The target was A2Y82_05275, a UPF0102 protein from the Parcubacteria group. Its site combined a helical face with a neighboring strand, against which a 64-residue minibinder laid two helices and a strand of its own. All structures and outcomes here are computed predictions, untested in the lab.

Target sequence: MVLSNYKKQVGSFGQNLAGQFLQKRNYKIIRENFAVKEGEIDIICEKDDQLIFVEVKTRLSENFGLPEEAVNDAKKEKIYIAALKYLEQEQINHDNFRFDCLAVLIDKVQKKATIRHYKNIINDYI

Starting binder: MSEEKMFDTFSQVFGDDFSEAELKELARKFVKNFPAAPAGKKFEVTVKLESGEEVTFEFEDVDQ

Structure prediction before any mutation:
């Protein structure tokens, strides 16, 4: 129980930091934590008239910088379905959107947080 | 975001590493000093506290 609460706190930290990163880089945050039965999207934002669906992955690193982890295909499908539900609910009729990942690495020993922004992580879907 | 939200956020992960006063200072300086639209693909922000402690934030746009 305590460990699961800590993981939620780490994830919340990563998402809040990712949101600050996006805002300072002129992304307009539209929605956070959009969830439907089929999946969820951590951050929905917009930049240059393009809608961007963002997955935030947060990890603790105790002694090392971690390589970025790819979002697996099952997760990509869930994110994609959730995005389609969002477009339907908001009556958005254009297809100018993309999917990004923000990988957040927290190193408590070095007192360092790293964010890496990977663009266009979902390239081949219907 | 607000200093209060960032204080709560930092407290959740770094609460055992810093005093309450340090966490408030970290939140304030992070919000105030975080650069808007920095140039280049990679940048780093170091927040130095009056206690001498430092926290580093590194940001990178990764090509794919």

The first trial made F43Y in the binder's first strand, where phenylalanine grazed target F21 and R25. The substitution was predicted to be neutral for affinity. Tyrosine brushed only R25, and its hydroxyl found no partner.

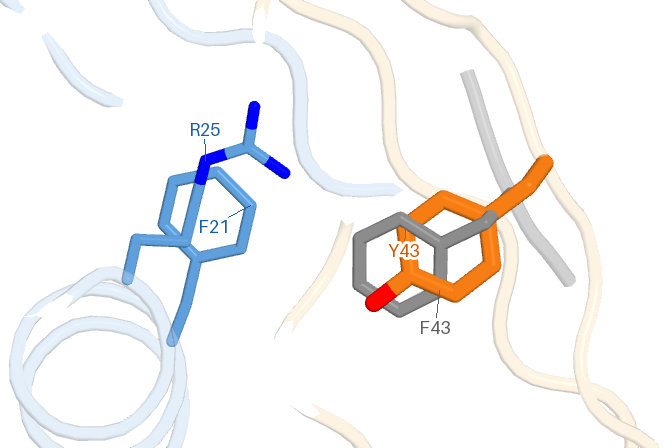
F43Y near target F21 and R25, with the old side chain gray, the new one orange and target residues blue. The close-ups each come from a single predicted structure, whose polar contacts are dashed; a bond that most other predictions lack is treated as absent in the text.

Next came F43R, T56Q and F59I. In the binder's second strand, T56 paired its backbone with target K111 and A113, while F59 rested on target F21 and I115. Together, the mutations brought a decline in predicted binding. Glutamine preserved the pairing, but arginine made no steady contact and isoleucine lost I115, suggesting thinner hydrophobic packing.

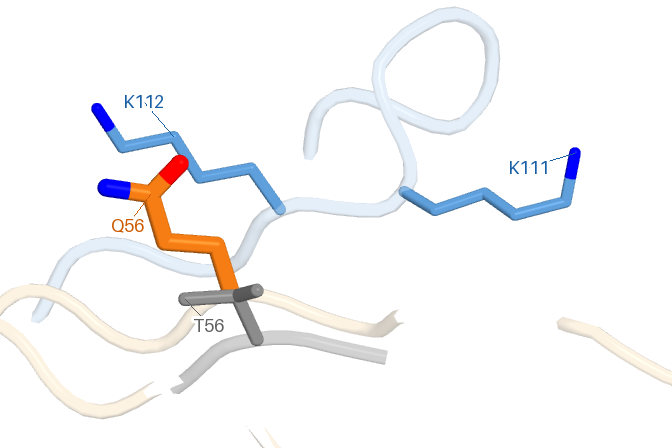
T56Q beside target K111 and K112.

Trial 3 combined M1Y, A37L and E54G. The old residues lay against target Q20, barely reached K24 and skimmed K111, respectively. The complex was predicted to form about as readily. Both Y1 and L37 hydrogen-bonded to target K24, but binder F10 and F30 lost packing, perhaps cancelling any gain.

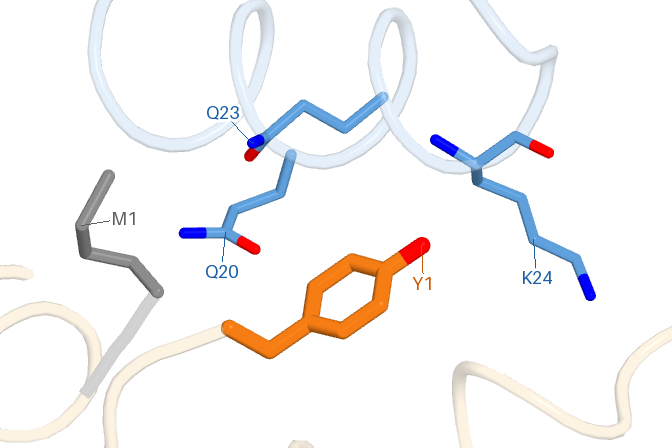
M1Y with target Q20, Q23 and K24.

F57Q and V62K replaced side chains lying on target L17 and A113, and on R116 and Y118, respectively. This binder was predicted to stick far worse than the running best, and no reliable pose emerged. Putting polar groups at these packed positions may have been costly, though neither was tested alone.

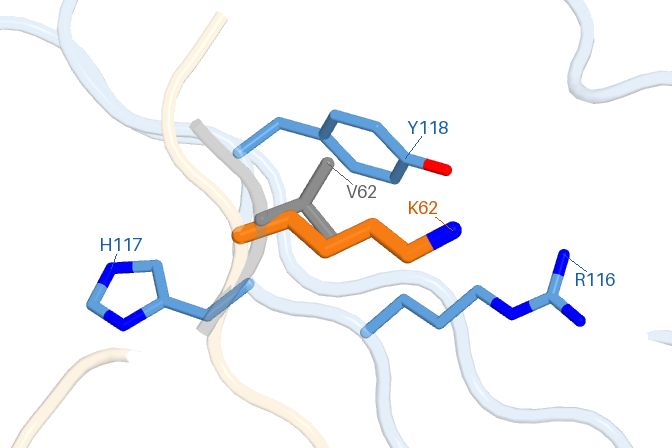
V62K with target R116, H117 and Y118.

A39P changed a binder loop residue with no lasting target contact. With proline there, predicted binding improved, and this became the running best. Proline only grazed target R25, while binder M6 gained packing on target Q20. Its ring restricts the backbone, so it may have steadied the loop.

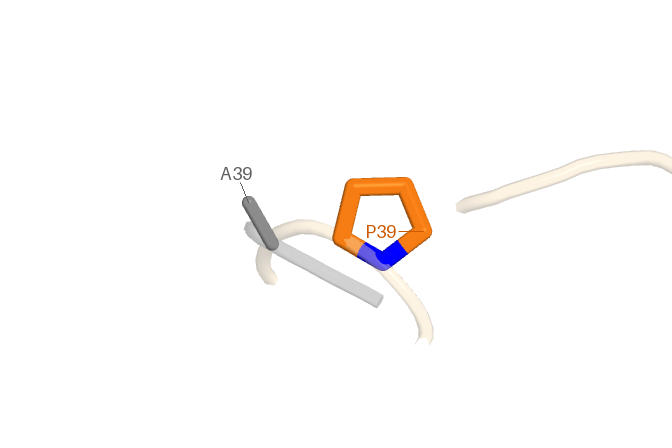
A39P, with no target residue close enough to draw.

Trial 6 introduced Q12M, D16V and E54Y. Binder Q12 touched target Q9 and hydrogen-bonded to S12 and F13, while D16 and E54 barely met the target. The variant was predicted to underperform the running best badly. Methionine packed on target Y6 and Q9, and valine on K111, but Q12's hydrogen bonds vanished and binder T9 left target F13 and N16. The first helix apparently sat less well.

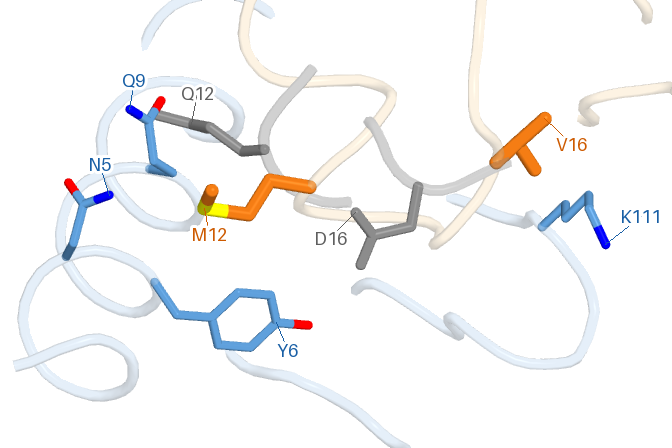
Q12M and D16V with target N5, Y6, Q9 and K111, the old binder laid onto the new pose.

F30Y and E54K altered residues that lightly touched target L17 and K111, respectively. The pair enhanced predicted affinity and was carried forward. Tyrosine hydrogen-bonded to target Q20, lysine skimmed Q110 and K111, and binder F14 gained packing on K111. A hydroxyl suits a glutamine neighbor, but the credit could belong to either mutation.

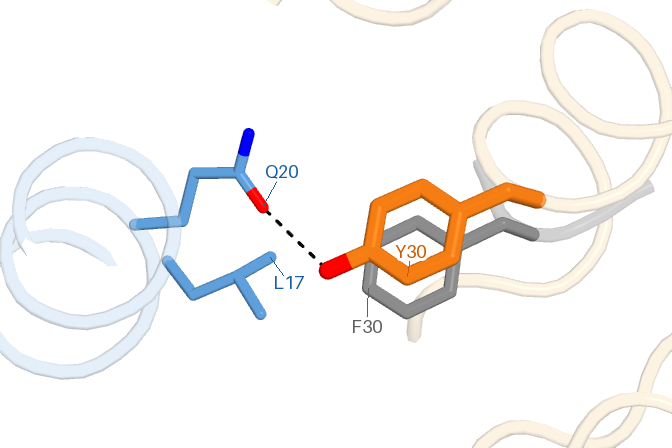
F30Y beside target L17 and Q20.

Then came V13F and F59K. Binder V13 nestled against target V10, F13, I106 and K108, and F59 covered F21 and I115. The result was a steep decline in modelled binding. The pose shifted, the new ring traded target V10 for L60, and lysine lost I115 while approaching R25. Crowding and repulsion between positive charges were both plausible causes.

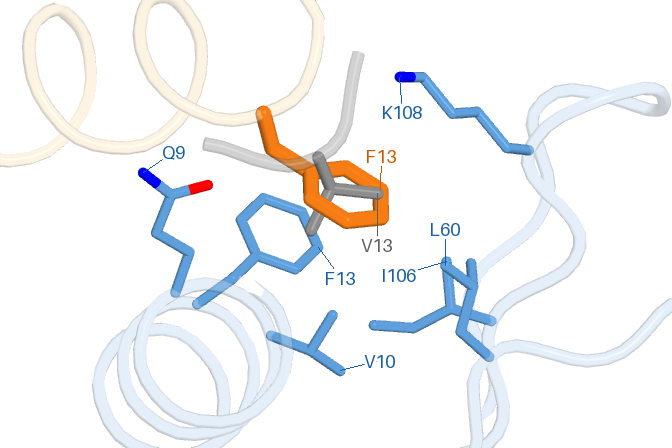
V13F among target Q9, V10, F13, L60, I106 and K108.

A36S changed an alanine in the binder's second helix that just reached target K24. The complex was predicted to form far less readily. Serine touched K24 just as lightly, yet binder M6, G40 and F43 lost their contacts with target Q20, R25 and F21. Serine favors helices less than alanine and may have unsettled this region.

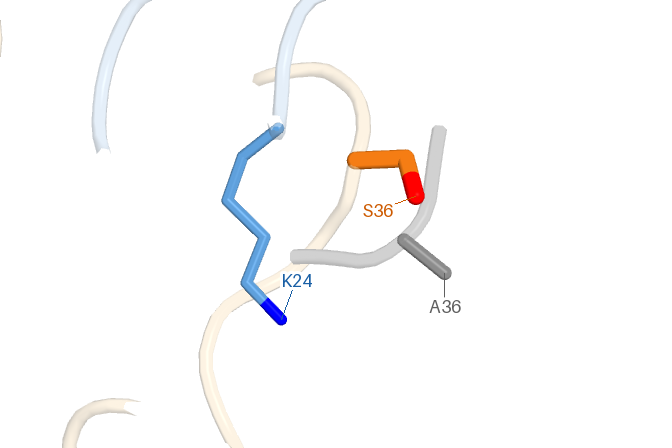
A36S near target K24, the old binder laid onto the new pose.

Trial 10 combined F43Y, E53H and E58R. By now F43 packed on target F21, while E53 grazed K111, and E58 lay on K112 and paired with A113 and I115. The variant was expected to stick worse than the running best. Arginine kept the pairing and added target T114, but histidine made no steady contact and tyrosine left F21. That lost packing, or a positive charge beside K112, could have been responsible.

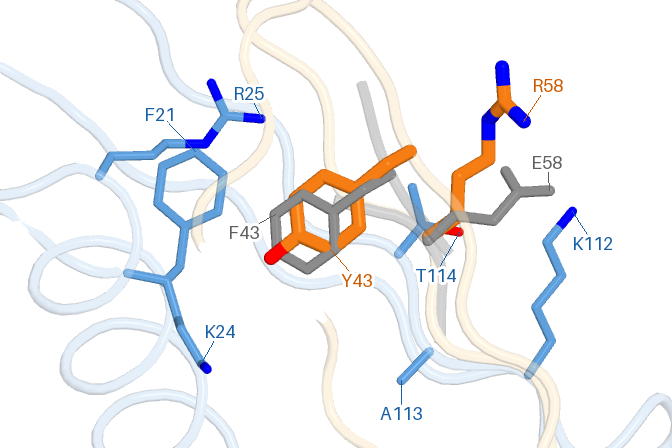
E58R and F43Y with target F21, K24, R25, K112, A113 and T114.

Q12T and E60W replaced a glutamine hydrogen-bonded to target S12 and a glutamate salt-bridged to target R116. Carrying both, the binder was severely impaired in predicted binding. Threonine kept only its packing on target Q9. Tryptophan preserved the strand pairing and leaned on R116, but could not offer the negative charge that probably suited this spot.

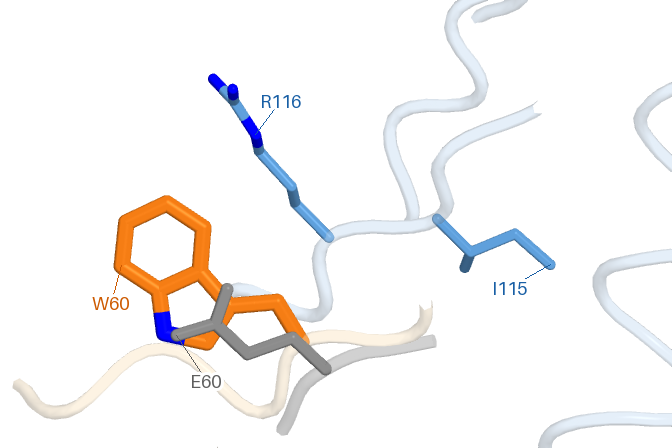
E60W beside target I115 and R116.

K54W swapped out a lysine that only brushed target Q110 and K111. This variant fell far short of the running best in modelled binding. Tryptophan found no steady partner, and binder D17, G40 and F43 lost contacts. The local contacts did not explain so large a drop.

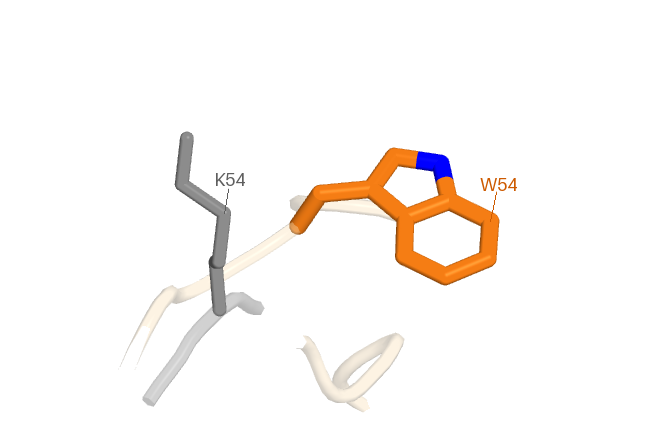
K54W, the old binder laid onto the new pose, with no target residue close enough to draw.

Trial 13 made K5A, K41R and F59L. The lysines grazed target N16 and R25, respectively, and F59 sat on F21 and I115. These substitutions greatly reduced predicted affinity. Leucine retained both partners, whereas alanine and arginine had no steady contact, and binder F43 left target F21. Leucine may have filled the space less well than a flat ring, though its effect was not isolated.

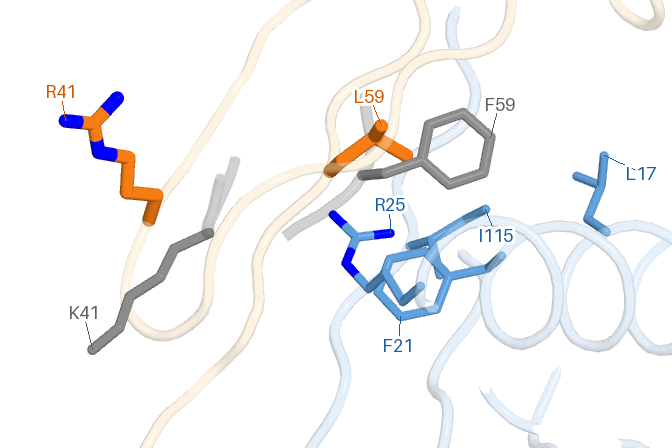
F59L and K41R with target L17, F21, R25 and I115.

F59Y alone added a hydroxyl to that ring on target F21 and I115. It brought a sharp decline in predicted binding. Tyrosine kept both partners, reached R25 and hydrogen-bonded to H117, but binder G40 lost its backbone bond to target R25. The position seemed to need a close fit that extra contacts could not replace.

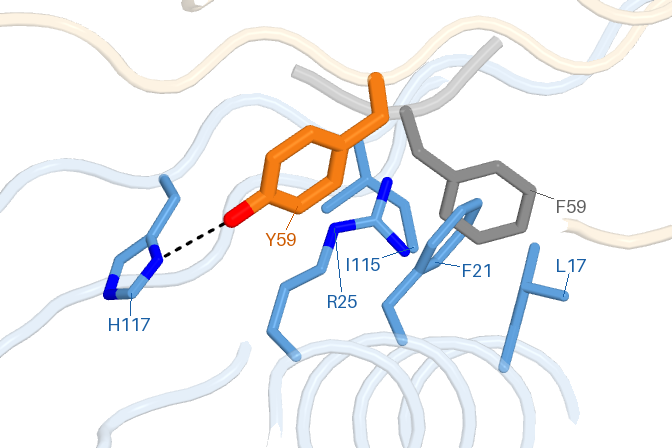
F59Y among target L17, F21, R25, I115 and H117.

E60L changed only the glutamate that bridged to target R116 and paired with I115 and H117. The complex was computed to form much less readily. Like tryptophan, leucine kept the backbone bonds and packed on R116 without a salt bridge. That again pointed to the charge, although contacts with target K111 and F21 were also lost elsewhere.

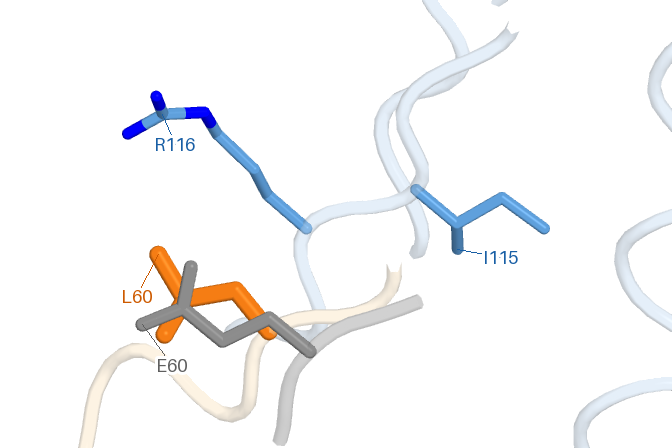
E60L beside target I115 and R116.

Trial 16 combined F14G, F59M and Q64V. Binder F14 lay against target F13, K108 and K111, F59 covered F21 and I115, and Q64 skimmed Y118 and K119. The binder was predicted to stick far worse, with no trustworthy pose. Losing both rings probably stripped away packing, and glycine may also have loosened the first helix.

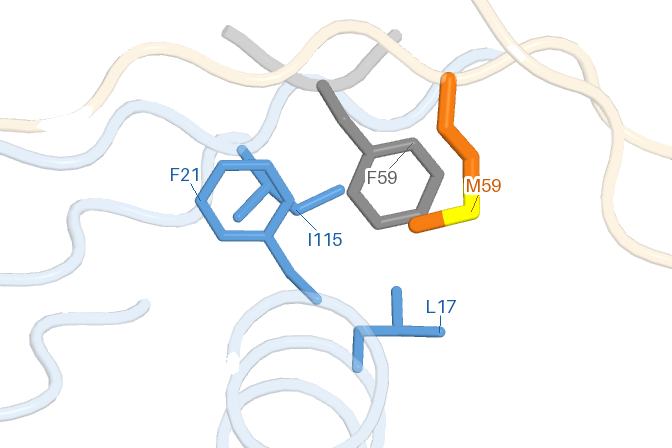
F59M with target L17, F21 and I115, the variant laid onto the earlier design's pose.

T9V, Q12L and D61E came next. Binder T9 packed on target F13 and hydrogen-bonded to N16, Q12 touched Q9 and bonded to S12, and D61 formed salt bridges with R25 and K119. Predicted binding improved, giving a new running best. Valine and leucine gave up those hydrogen bonds but packed against the same stretch of target helix, while glutamate kept both bridges and lay along K119. Better nonpolar fit or the acid's longer reach could have helped.

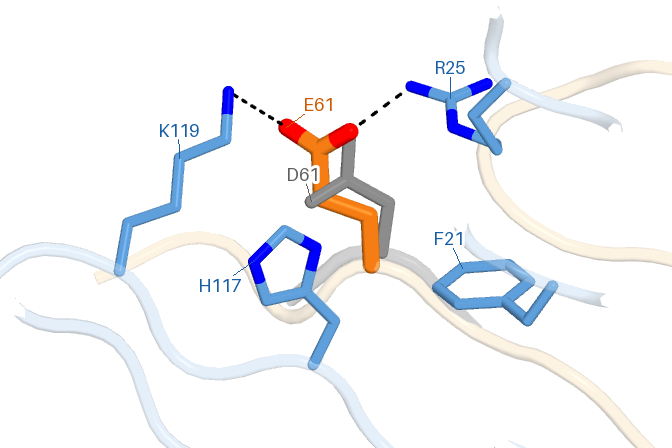
D61E with target F21, R25, H117 and K119.

L12K and P35K replaced the leucine on target Q9 and S12 and a proline whose backbone bonded to target K24. The variant was predicted to bind far less well than the running best. Binder K12 hydrogen-bonded to target S12, but K35 made no steady contact, and packing on target I106 and K111 thinned. Lost rigidity, or added positive charge near a lysine-rich site, may have contributed.

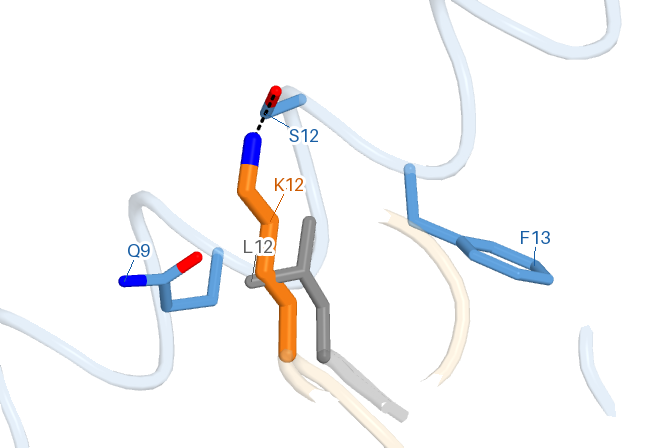
L12K beside target Q9, S12 and F13.

The overall best came from trial 17. It carried T9V, Q12L, F30Y, A39P, E54K and D61E, had a confidently modelled interface, and was predicted to bind far better than the start.

Final binder: MSEEKMFDVFSLVFGDDFSEAELKELARKYVKNFPAAPPGKKFEVTVKLESGEKVTFEFEEVDQ

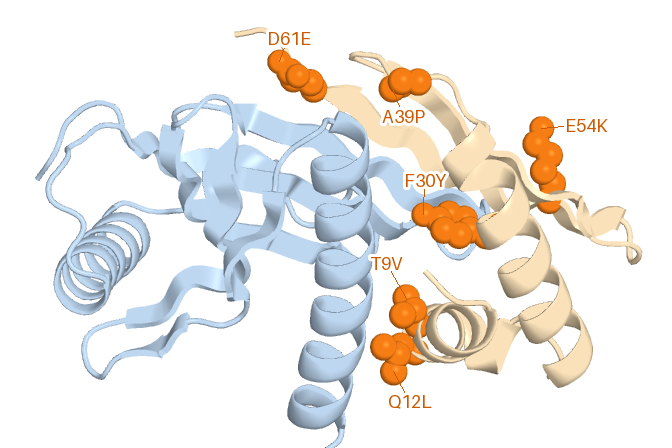
The final complex, with the target pale blue, the binder pale orange and side chains that differ from the start as orange spheres.

For this target, the predictions favored a binder strand paired with target K111 through H117, with F57 on target L17 and A113, F59 on F21 and I115, and V62 on R116 and Y118. Every variant replacing binder F59 fared worse, though only tyrosine was tested alone. Acids suited binder positions 60 and 61, near target R116, R25 and K119, even though the final model did not retain E60's salt bridge.

Along the target's helical face, the favored design placed nonpolar V9, V13 and F14 around target F13, with L12 beside target Q9 and Y30 bonding to target Q20. The predictions also favored proline at binder position 39 and keeping alanine at 36, near the stretch that met target K24 and R25. They argued against tryptophan at binder position 54, hydrophobic replacements at 60 and, less firmly, polar or positive side chains at the packed positions.